Reshaping a minibinder against a bleomycin resistance protein

Target, a bleomycin resistance protein from Rhodobacterales: MRLGRATPILRMFDEGKAREFYVDWLQFKVQFEHRFGANMPLYLGLVRDDLELHLSEHHGDTTPGTRVRLAVDGIHAFYDDIASRRYAFLRPGAPQKQEWGEWDLTLTDPFGNKLTFYENMQ

Starting binder, 80 residues: SQRRIEEARIALKSLRELVEKNDPKAPNAFLVLQISYGDVIRQREDHKKEFKEIFDLQMANEKQRKKVESQKSRYEAIVN

This is the structural model for those sequences.
């Protein structure tokens, strides 16, 4: 028996802002999307490489302002990638070296969720 | 809440329509229904009954897909 990867569910309040941040800027792909009716909340399944995230407009699915830590192989290349594209509302800072042995950078999405990308130092 | 109860009813109707059409989106719709409305559905007998009927239809769809897939494989073995 082996536990696998987590799939965080993050709070989303606006489909357009979510797509600009996660799809257009961070280059996640929409694996699936679902809305049970025209005026009902949207649920998005997003993937990039091995990373899967869900975004939900359903108020009961998660709490807004959650932080997730996301492991990266090649964090400096990841930074170069996202810095090479424009996003209207922020410019990412370079990865920070931490005394406990990691490089990390934190992005805050339009809804207050914090994505802390990290890579352990060898 | 009364709003979530009504939303769950709408979601169950929507899911039934997908399953009746054998829509490939049905598995994703089941996932979202369980995450977003599972707690509400478990609290009401009418919702649980509706969900069970929809689930049974989906299982019948999956059983039929397996039967067709097996028949297709046998045909390909004969003609190739």

The site combined target strand residues I9, F32, H34, Y43 and S56 with loop residues F36, M40, P41, H58, H59 and D61, a surface rich in rings. The binder met it with its first two helices. All structures and binding outcomes here came from computation, and none was measured. Each round made replacements in the current lead, the best design so far, and was judged against it.

Round 1. A11->L/N28->F changed two binder residues: A11 in helix 1 had rested on target F36, and N28 in helix 2 on target F32. Predicted affinity fell sharply, and the model could not place the binder reliably. Both new side chains were larger and may have crowded the target's rings, though either could have been responsible.

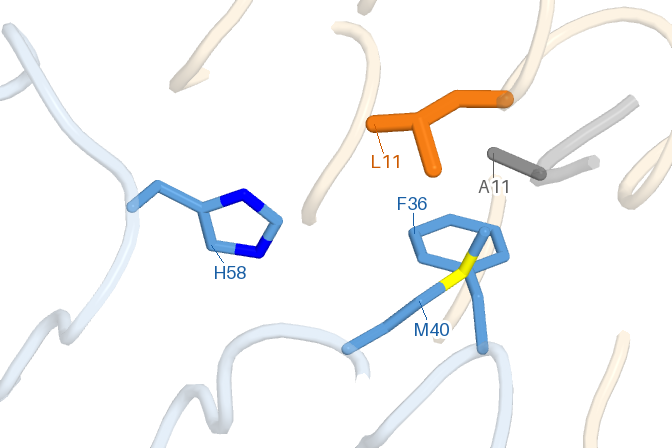
A11->L near target F36, M40 and H58, with the old side chain gray, the new one orange and target residues blue. Dashes in these pictures mark polar contacts in a single prediction; a bond that most other predictions lack is treated as absent in the text.

Round 2. In S14->W/N28->R, the binder's S14 had both touched target F36 and hydrogen-bonded to its backbone, while N28 had met target F32. The variant ranked lower. W14 lay against target H34 and F36 without the hydrogen bond, R28 stayed on F32, and binder A29 lost target H34. Extra ring surface may have been a poor trade for a well-placed hydroxyl.

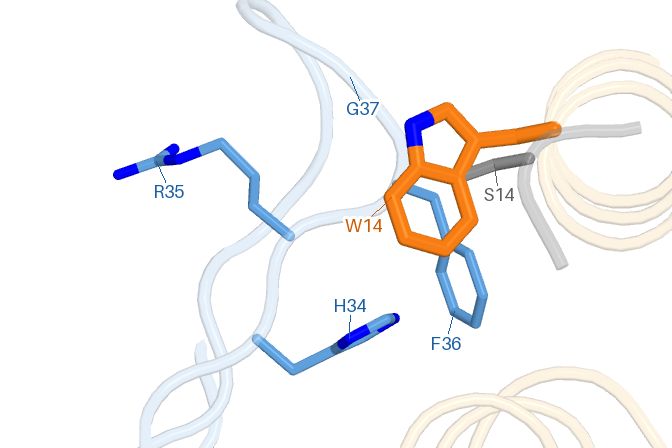
S14->W beside target H34, R35, F36 and G37.

Round 3. S14->I/N28->Q revisited the same binder positions, the partners of target F36 and F32. Predicted affinity dropped. Q28 kept F32 and added a hydrogen bond to the target's E33 backbone, but I14, having no hydroxyl, could only lean on F36. Binder A29 again lost target H34, so the new bond apparently did not cover the losses.

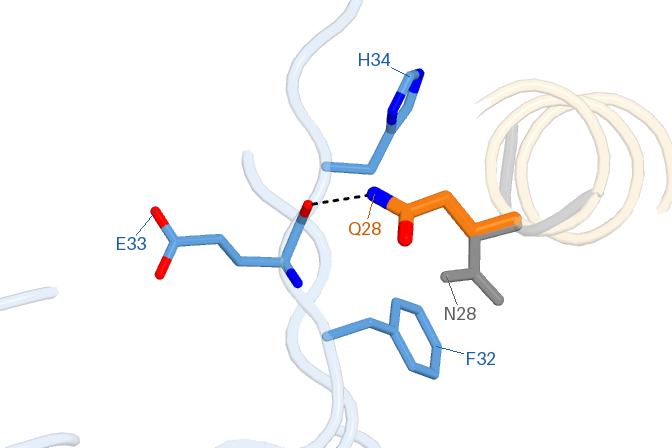
N28->Q with target F32, E33 and H34.

Round 4. R4->K/Q43->N altered binder R4 in helix 1, which had grazed target H59, and Q43 in helix 2, which had no lasting target contact. This design ranked higher and became the current lead. K4 hydrogen-bonded to the H59 backbone, N43 stayed clear, and binder Y37 let go of target M40. Lysine's amine suits a backbone carbonyl, making the new bond a plausible cause, although the replacements were not tested separately.

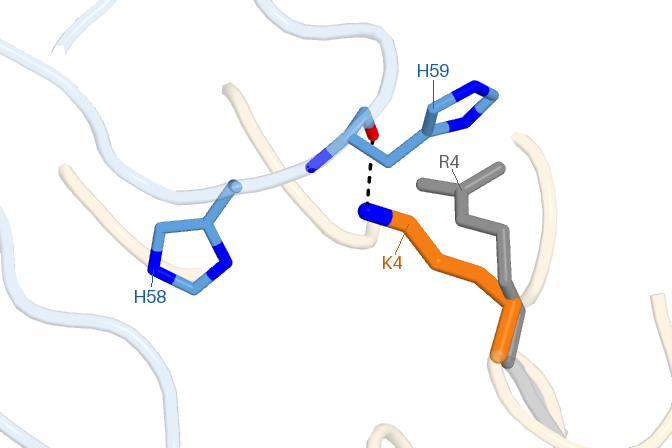
R4->K near target H58 and H59.

Round 5. K4->R/L18->V replaced the binder lysine bonded to target H59 and a helix 1 leucine that had brushed target H34. Predicted affinity fell. Neither new residue held a steady contact. With N43 still present, this pointed toward lysine as the useful part of round 4, though V18 may also have cost something.

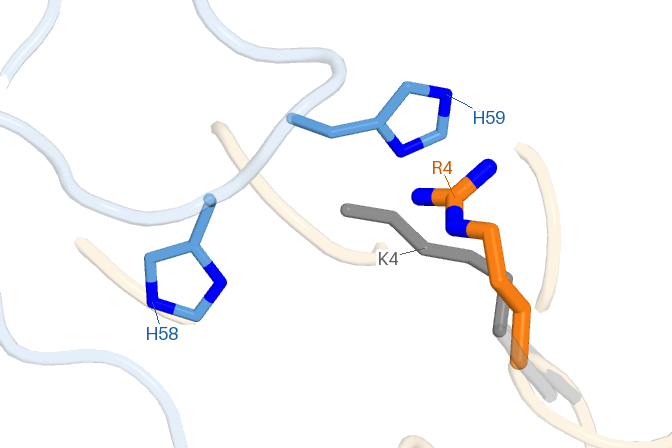
K4->R near target H58 and H59.

Round 6. Q58->M/R74->Q changed binder helices 3 and 5, at positions with no steady target contact. Predicted affinity rose, and both replacements were carried into the current lead. Neither new residue engaged the target, and binder I35 lost its contact with target D61, so the contacts did not explain the gain.

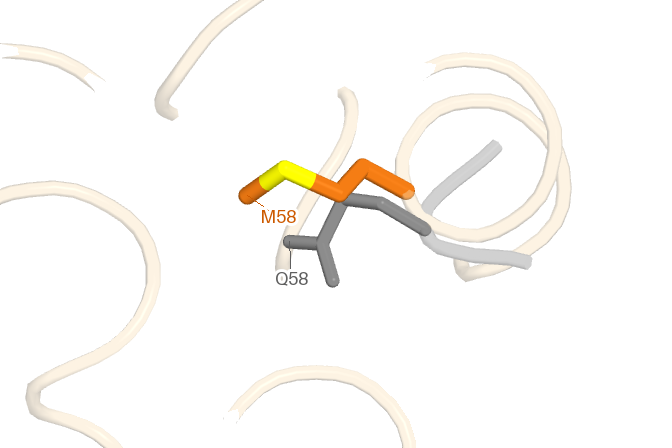
Q58->M, with no target residue near enough to draw.

Round 7. With E7->K/L33->R, the binder exchanged a helix 1 glutamate lying on target M40 and a helix 2 leucine lying on target F36. It ranked far lower, with no dependable binding arrangement. Putting a charged arginine where leucine had covered a phenyl ring was a likely penalty, but the charge reversal at position 7 could also have contributed.

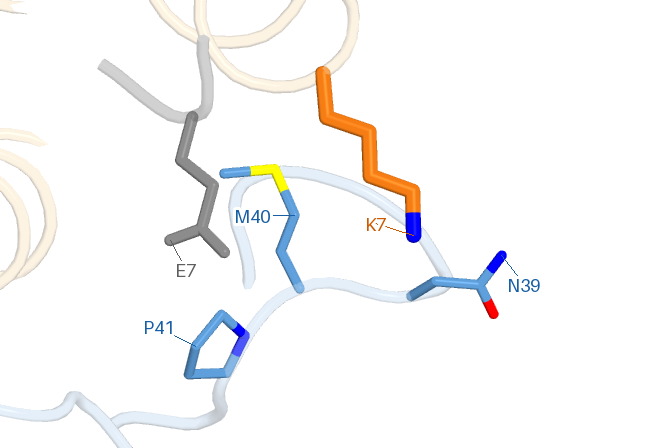
E7->K laid onto the earlier design's pose, with target N39, M40 and P41.

Round 8. N28->Y/I35->M involved two helix 2 residues of the binder, which had rested on target F32 and Y43, respectively. Predicted affinity fell steeply. Y28 still met F32, whereas M35 only skimmed target I9, Y43 and D61. Flexible methionine perhaps fitted the tyrosine face less snugly than branched isoleucine, and the ring at position 28 may have added to the cost.

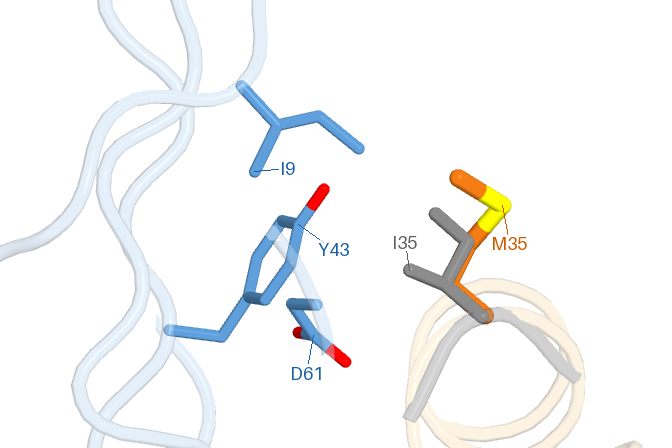
I35->M among target I9, Y43 and D61.

Round 9. A11->M/N28->F returned to the binder's alanine on target F36 and asparagine on target F32. The design ranked far lower, and no trustworthy pose emerged. Methionine could bend more than the leucine of round 1, yet did no better. Since both variants carried F28, crowding at position 11 remained only one possible explanation.

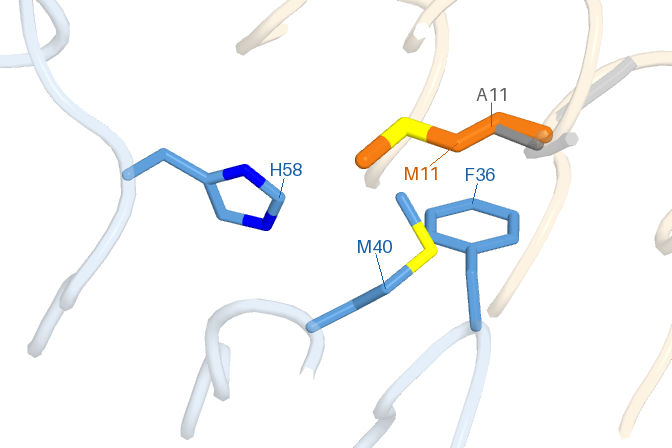
A11->M near target F36, M40 and H58.

Round 10. E7->H/Y37->N replaced binder E7, on target M40, and Y37, which had spanned target F36 and H58 from helix 2. A large fall in predicted affinity followed. H7 reached target M40 and P41, and binder L31 and V32 gained target F32 and H34, respectively. However, N37 scarcely reached F36, and binder K4 lost its hydrogen bond. Asparagine was probably too small to bridge two rings.

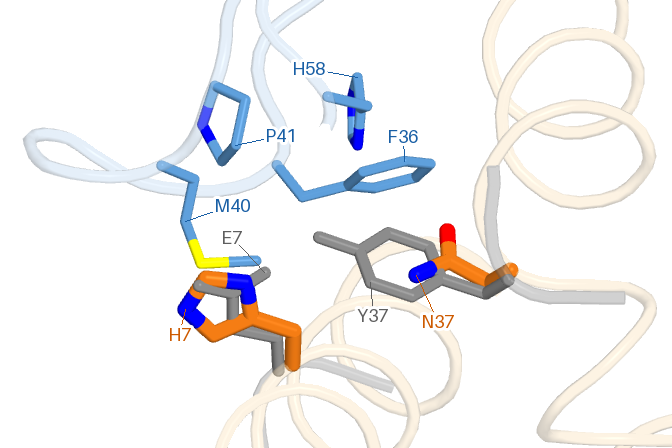
Y37->N and E7->H with target F36, M40, P41 and H58.

Round 11. D39->G/E62->P removed acidic side chains from binder helices 2 and 4, neither in steady contact with the target. Predicted affinity was essentially unchanged, and the current lead stood. The new residues also stayed off the target. Glycine and proline often weaken helices, but the pair seemed tolerated here.

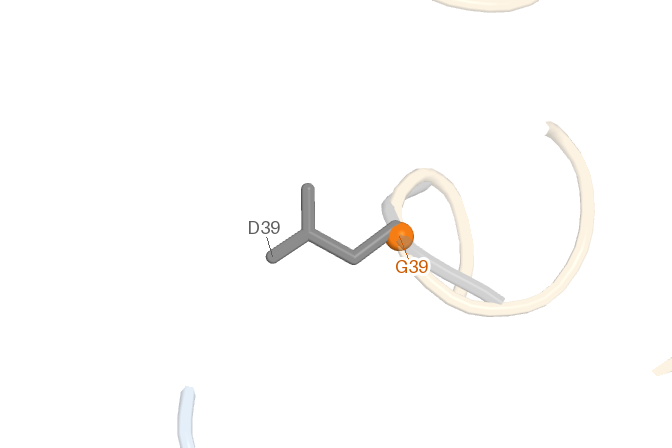
D39->G, with no target residue in drawing range.

Round 12. E7->D/A11->V modified the helix 1 residues that had touched target M40 and F36, respectively. The resulting binder ranked lower. D7 kept M40, and V11 met both F36 and M40, so the contacts alone did not account for the decline. Aspartate and valine both favor helices less than the residues they replaced, which may have mattered.

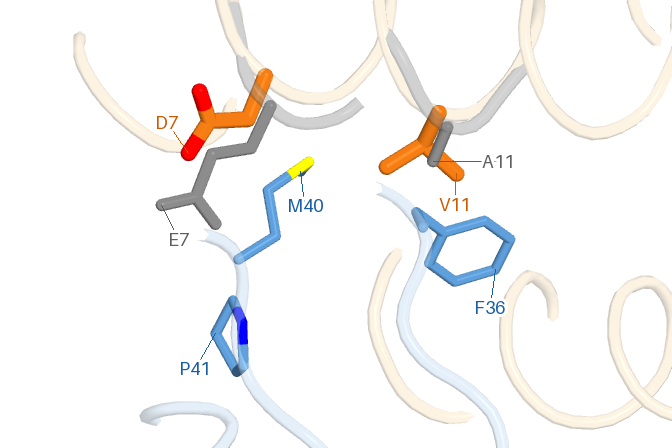
A11->V and E7->D beside target F36, M40 and P41.

Round 13. In N28->D/I35->W, the outgoing binder residues had contacted target F32 and Y43, respectively. Predicted affinity declined. D28 remained on F32, W35 spread across target F32, Y43 and H54, and binder E7 picked up target P41. Wider contact was not enough, possibly because the indole fitted awkwardly or because a charge beside F32 was costly.

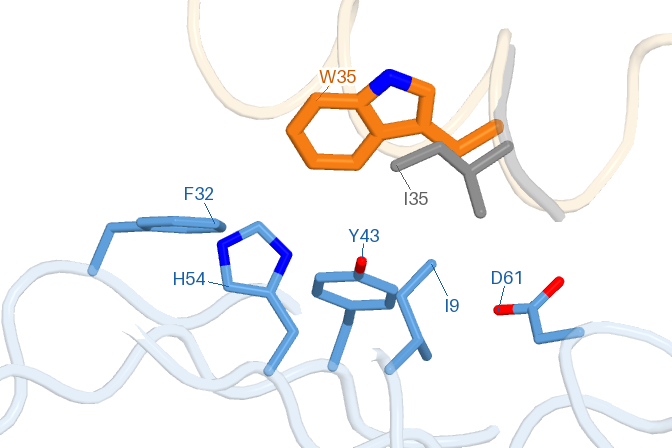
I35->W among target I9, F32, Y43, H54 and D61.

Round 14. S14->M/Y37->V took out the binder serine bonded to the target's F36 backbone and the tyrosine across target F36 and H58. This variant ranked much lower. M14 touched target H34 and F36 without a hydrogen bond, and V37 had no steady partner. Binder V32 gained target H34, but K4 lost its bond to target H59. Giving up two polar anchors and an aromatic bridge probably outweighed the added contacts.

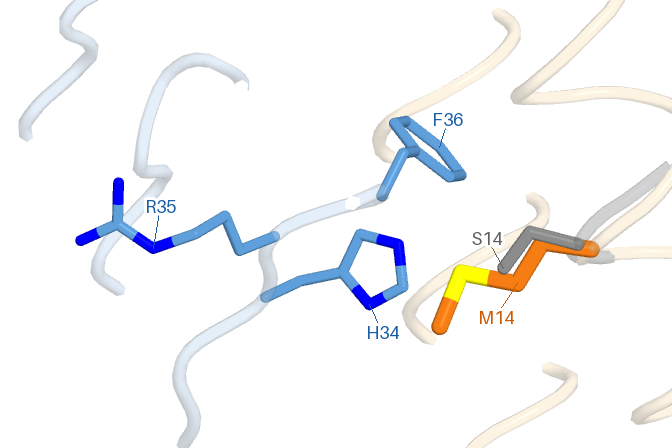
S14->M beside target H34, R35 and F36.

Round 15. A29->S/L31->A changed binder helix 2, where A29 had sat on target H34 and L31 had grazed target F32. Predicted affinity dropped heavily. The binder shifted position, neither new residue held the target, and binder N28 came away from F32. The original nonpolar pair may have helped seat this end of the helix.

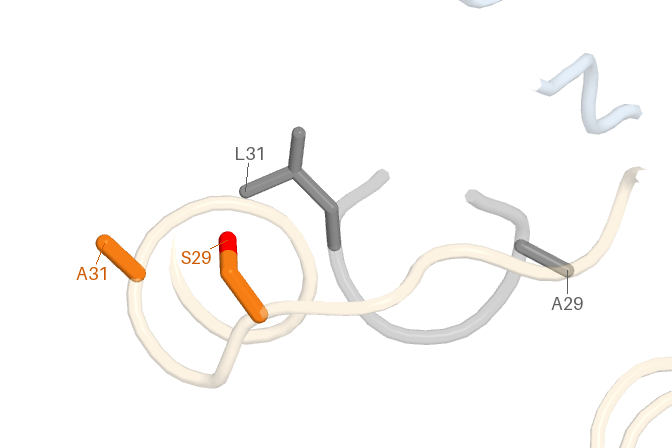
The site of A29->S/L31->A, with the old binder laid onto the new pose and no target residue close enough to draw.

Round 16. K4->R/L31->V exchanged the binder's hydrogen-bond donor to target H59 and its light contact with target F32. The pair ranked lower. R4 merely brushed target G60 and V31 made no steady contact, although binder Y37 regained target M40. As in round 5, arginine did not reproduce lysine's bond, a likely part of the loss.

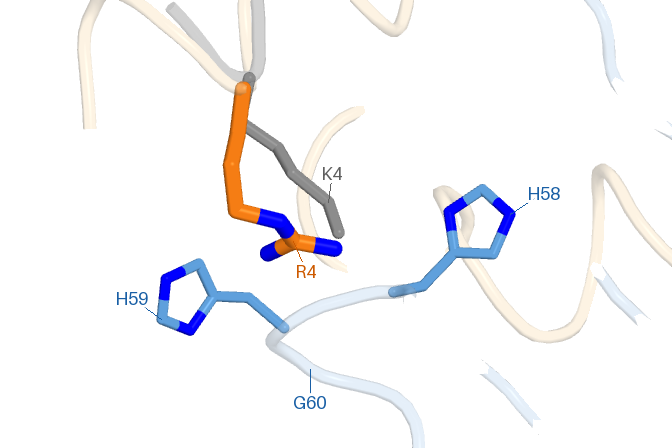
K4->R near target H58, H59 and G60.

Round 17. L31->F/I35->A enlarged the binder residue at the edge of target F32 and shrank the one on target Y43. Predicted affinity went down. F31 met target F32, Y43 and H54, while A35 only grazed target D61. A ring arriving from the neighboring helical turn apparently could not substitute for isoleucine.

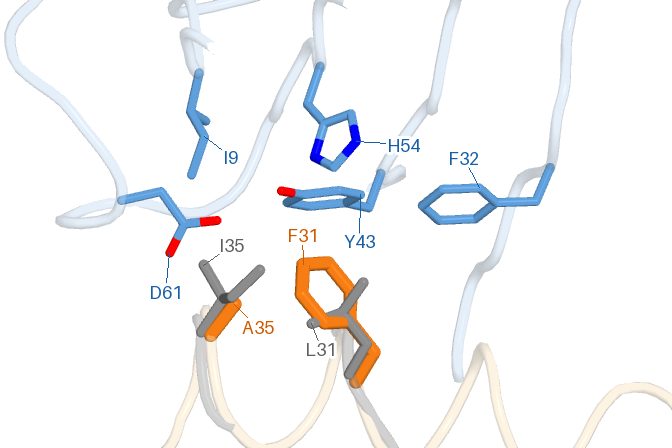
L31->F and I35->A among target I9, F32, Y43, H54 and D61.

Round 18. N28->Y/Y37->Q put tyrosine at the binder position facing target F32 and removed it from the one spanning target F36 and H58. The design ranked far lower. Y28 kept F32, but Q37 hardly reached H58. Binder V32 and I35 gained target H34 and D61, respectively, while K4 lost its hydrogen bond. That bond vanished in every variant lacking Y37, suggesting that the tyrosine helped position the binder.

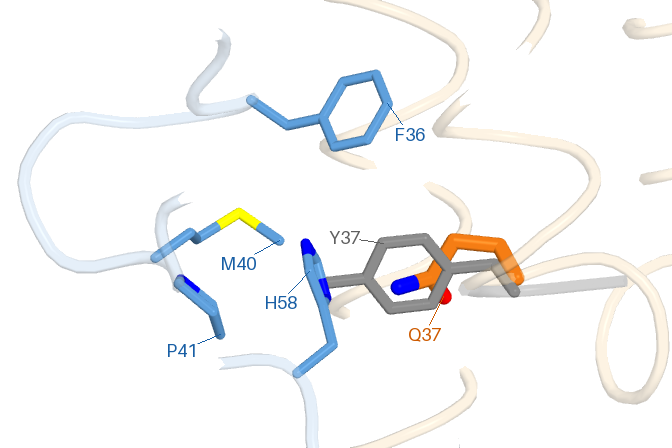
Y37->Q with target F36, M40, P41 and H58.

The best design came from round 6 and carried R4->K/Q43->N/Q58->M/R74->Q. It ranked far higher than the starting binder, with a confidently modelled interface.

Final binder: SQRKIEEARIALKSLRELVEKNDPKAPNAFLVLQISYGDVIRNREDHKKEFKEIFDLMMANEKQRKKVESQKSQYEAIVN

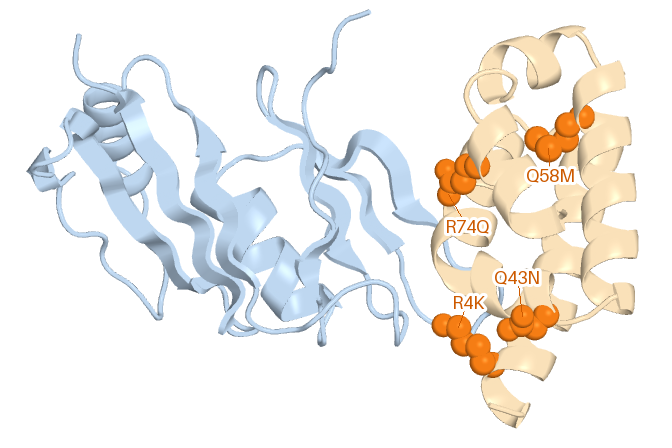
The final complex, with the target pale blue, the binder pale orange and side chains that differ from the start as orange spheres.

The predictions favored a binder that closely surrounded target F36: small A11, nonpolar L33, aromatic Y37 reaching across to target H58, and S14 bonding to the F36 backbone. They also favored lysine over arginine at binder position 4, for its bond to the target's H59 backbone. Along helix 2, the preferred design kept modest, neutral N28 on target F32, small A29 on target H34, leucine at 31 and branched I35 on target Y43. Binder I10 on target M40, V32 on target F36 and Y43, and S36 bonding to target D61 were never varied, while E7, also on M40, was never bettered.

Because replacements came in pairs, individual preferences remained inferences. The predictions argued against bulk at binder positions 11 and 14, rings at 28, charge at 33 and loss of the ring at 37. They favored keeping compact packing and backbone hydrogen bonds over simply reaching more of the target.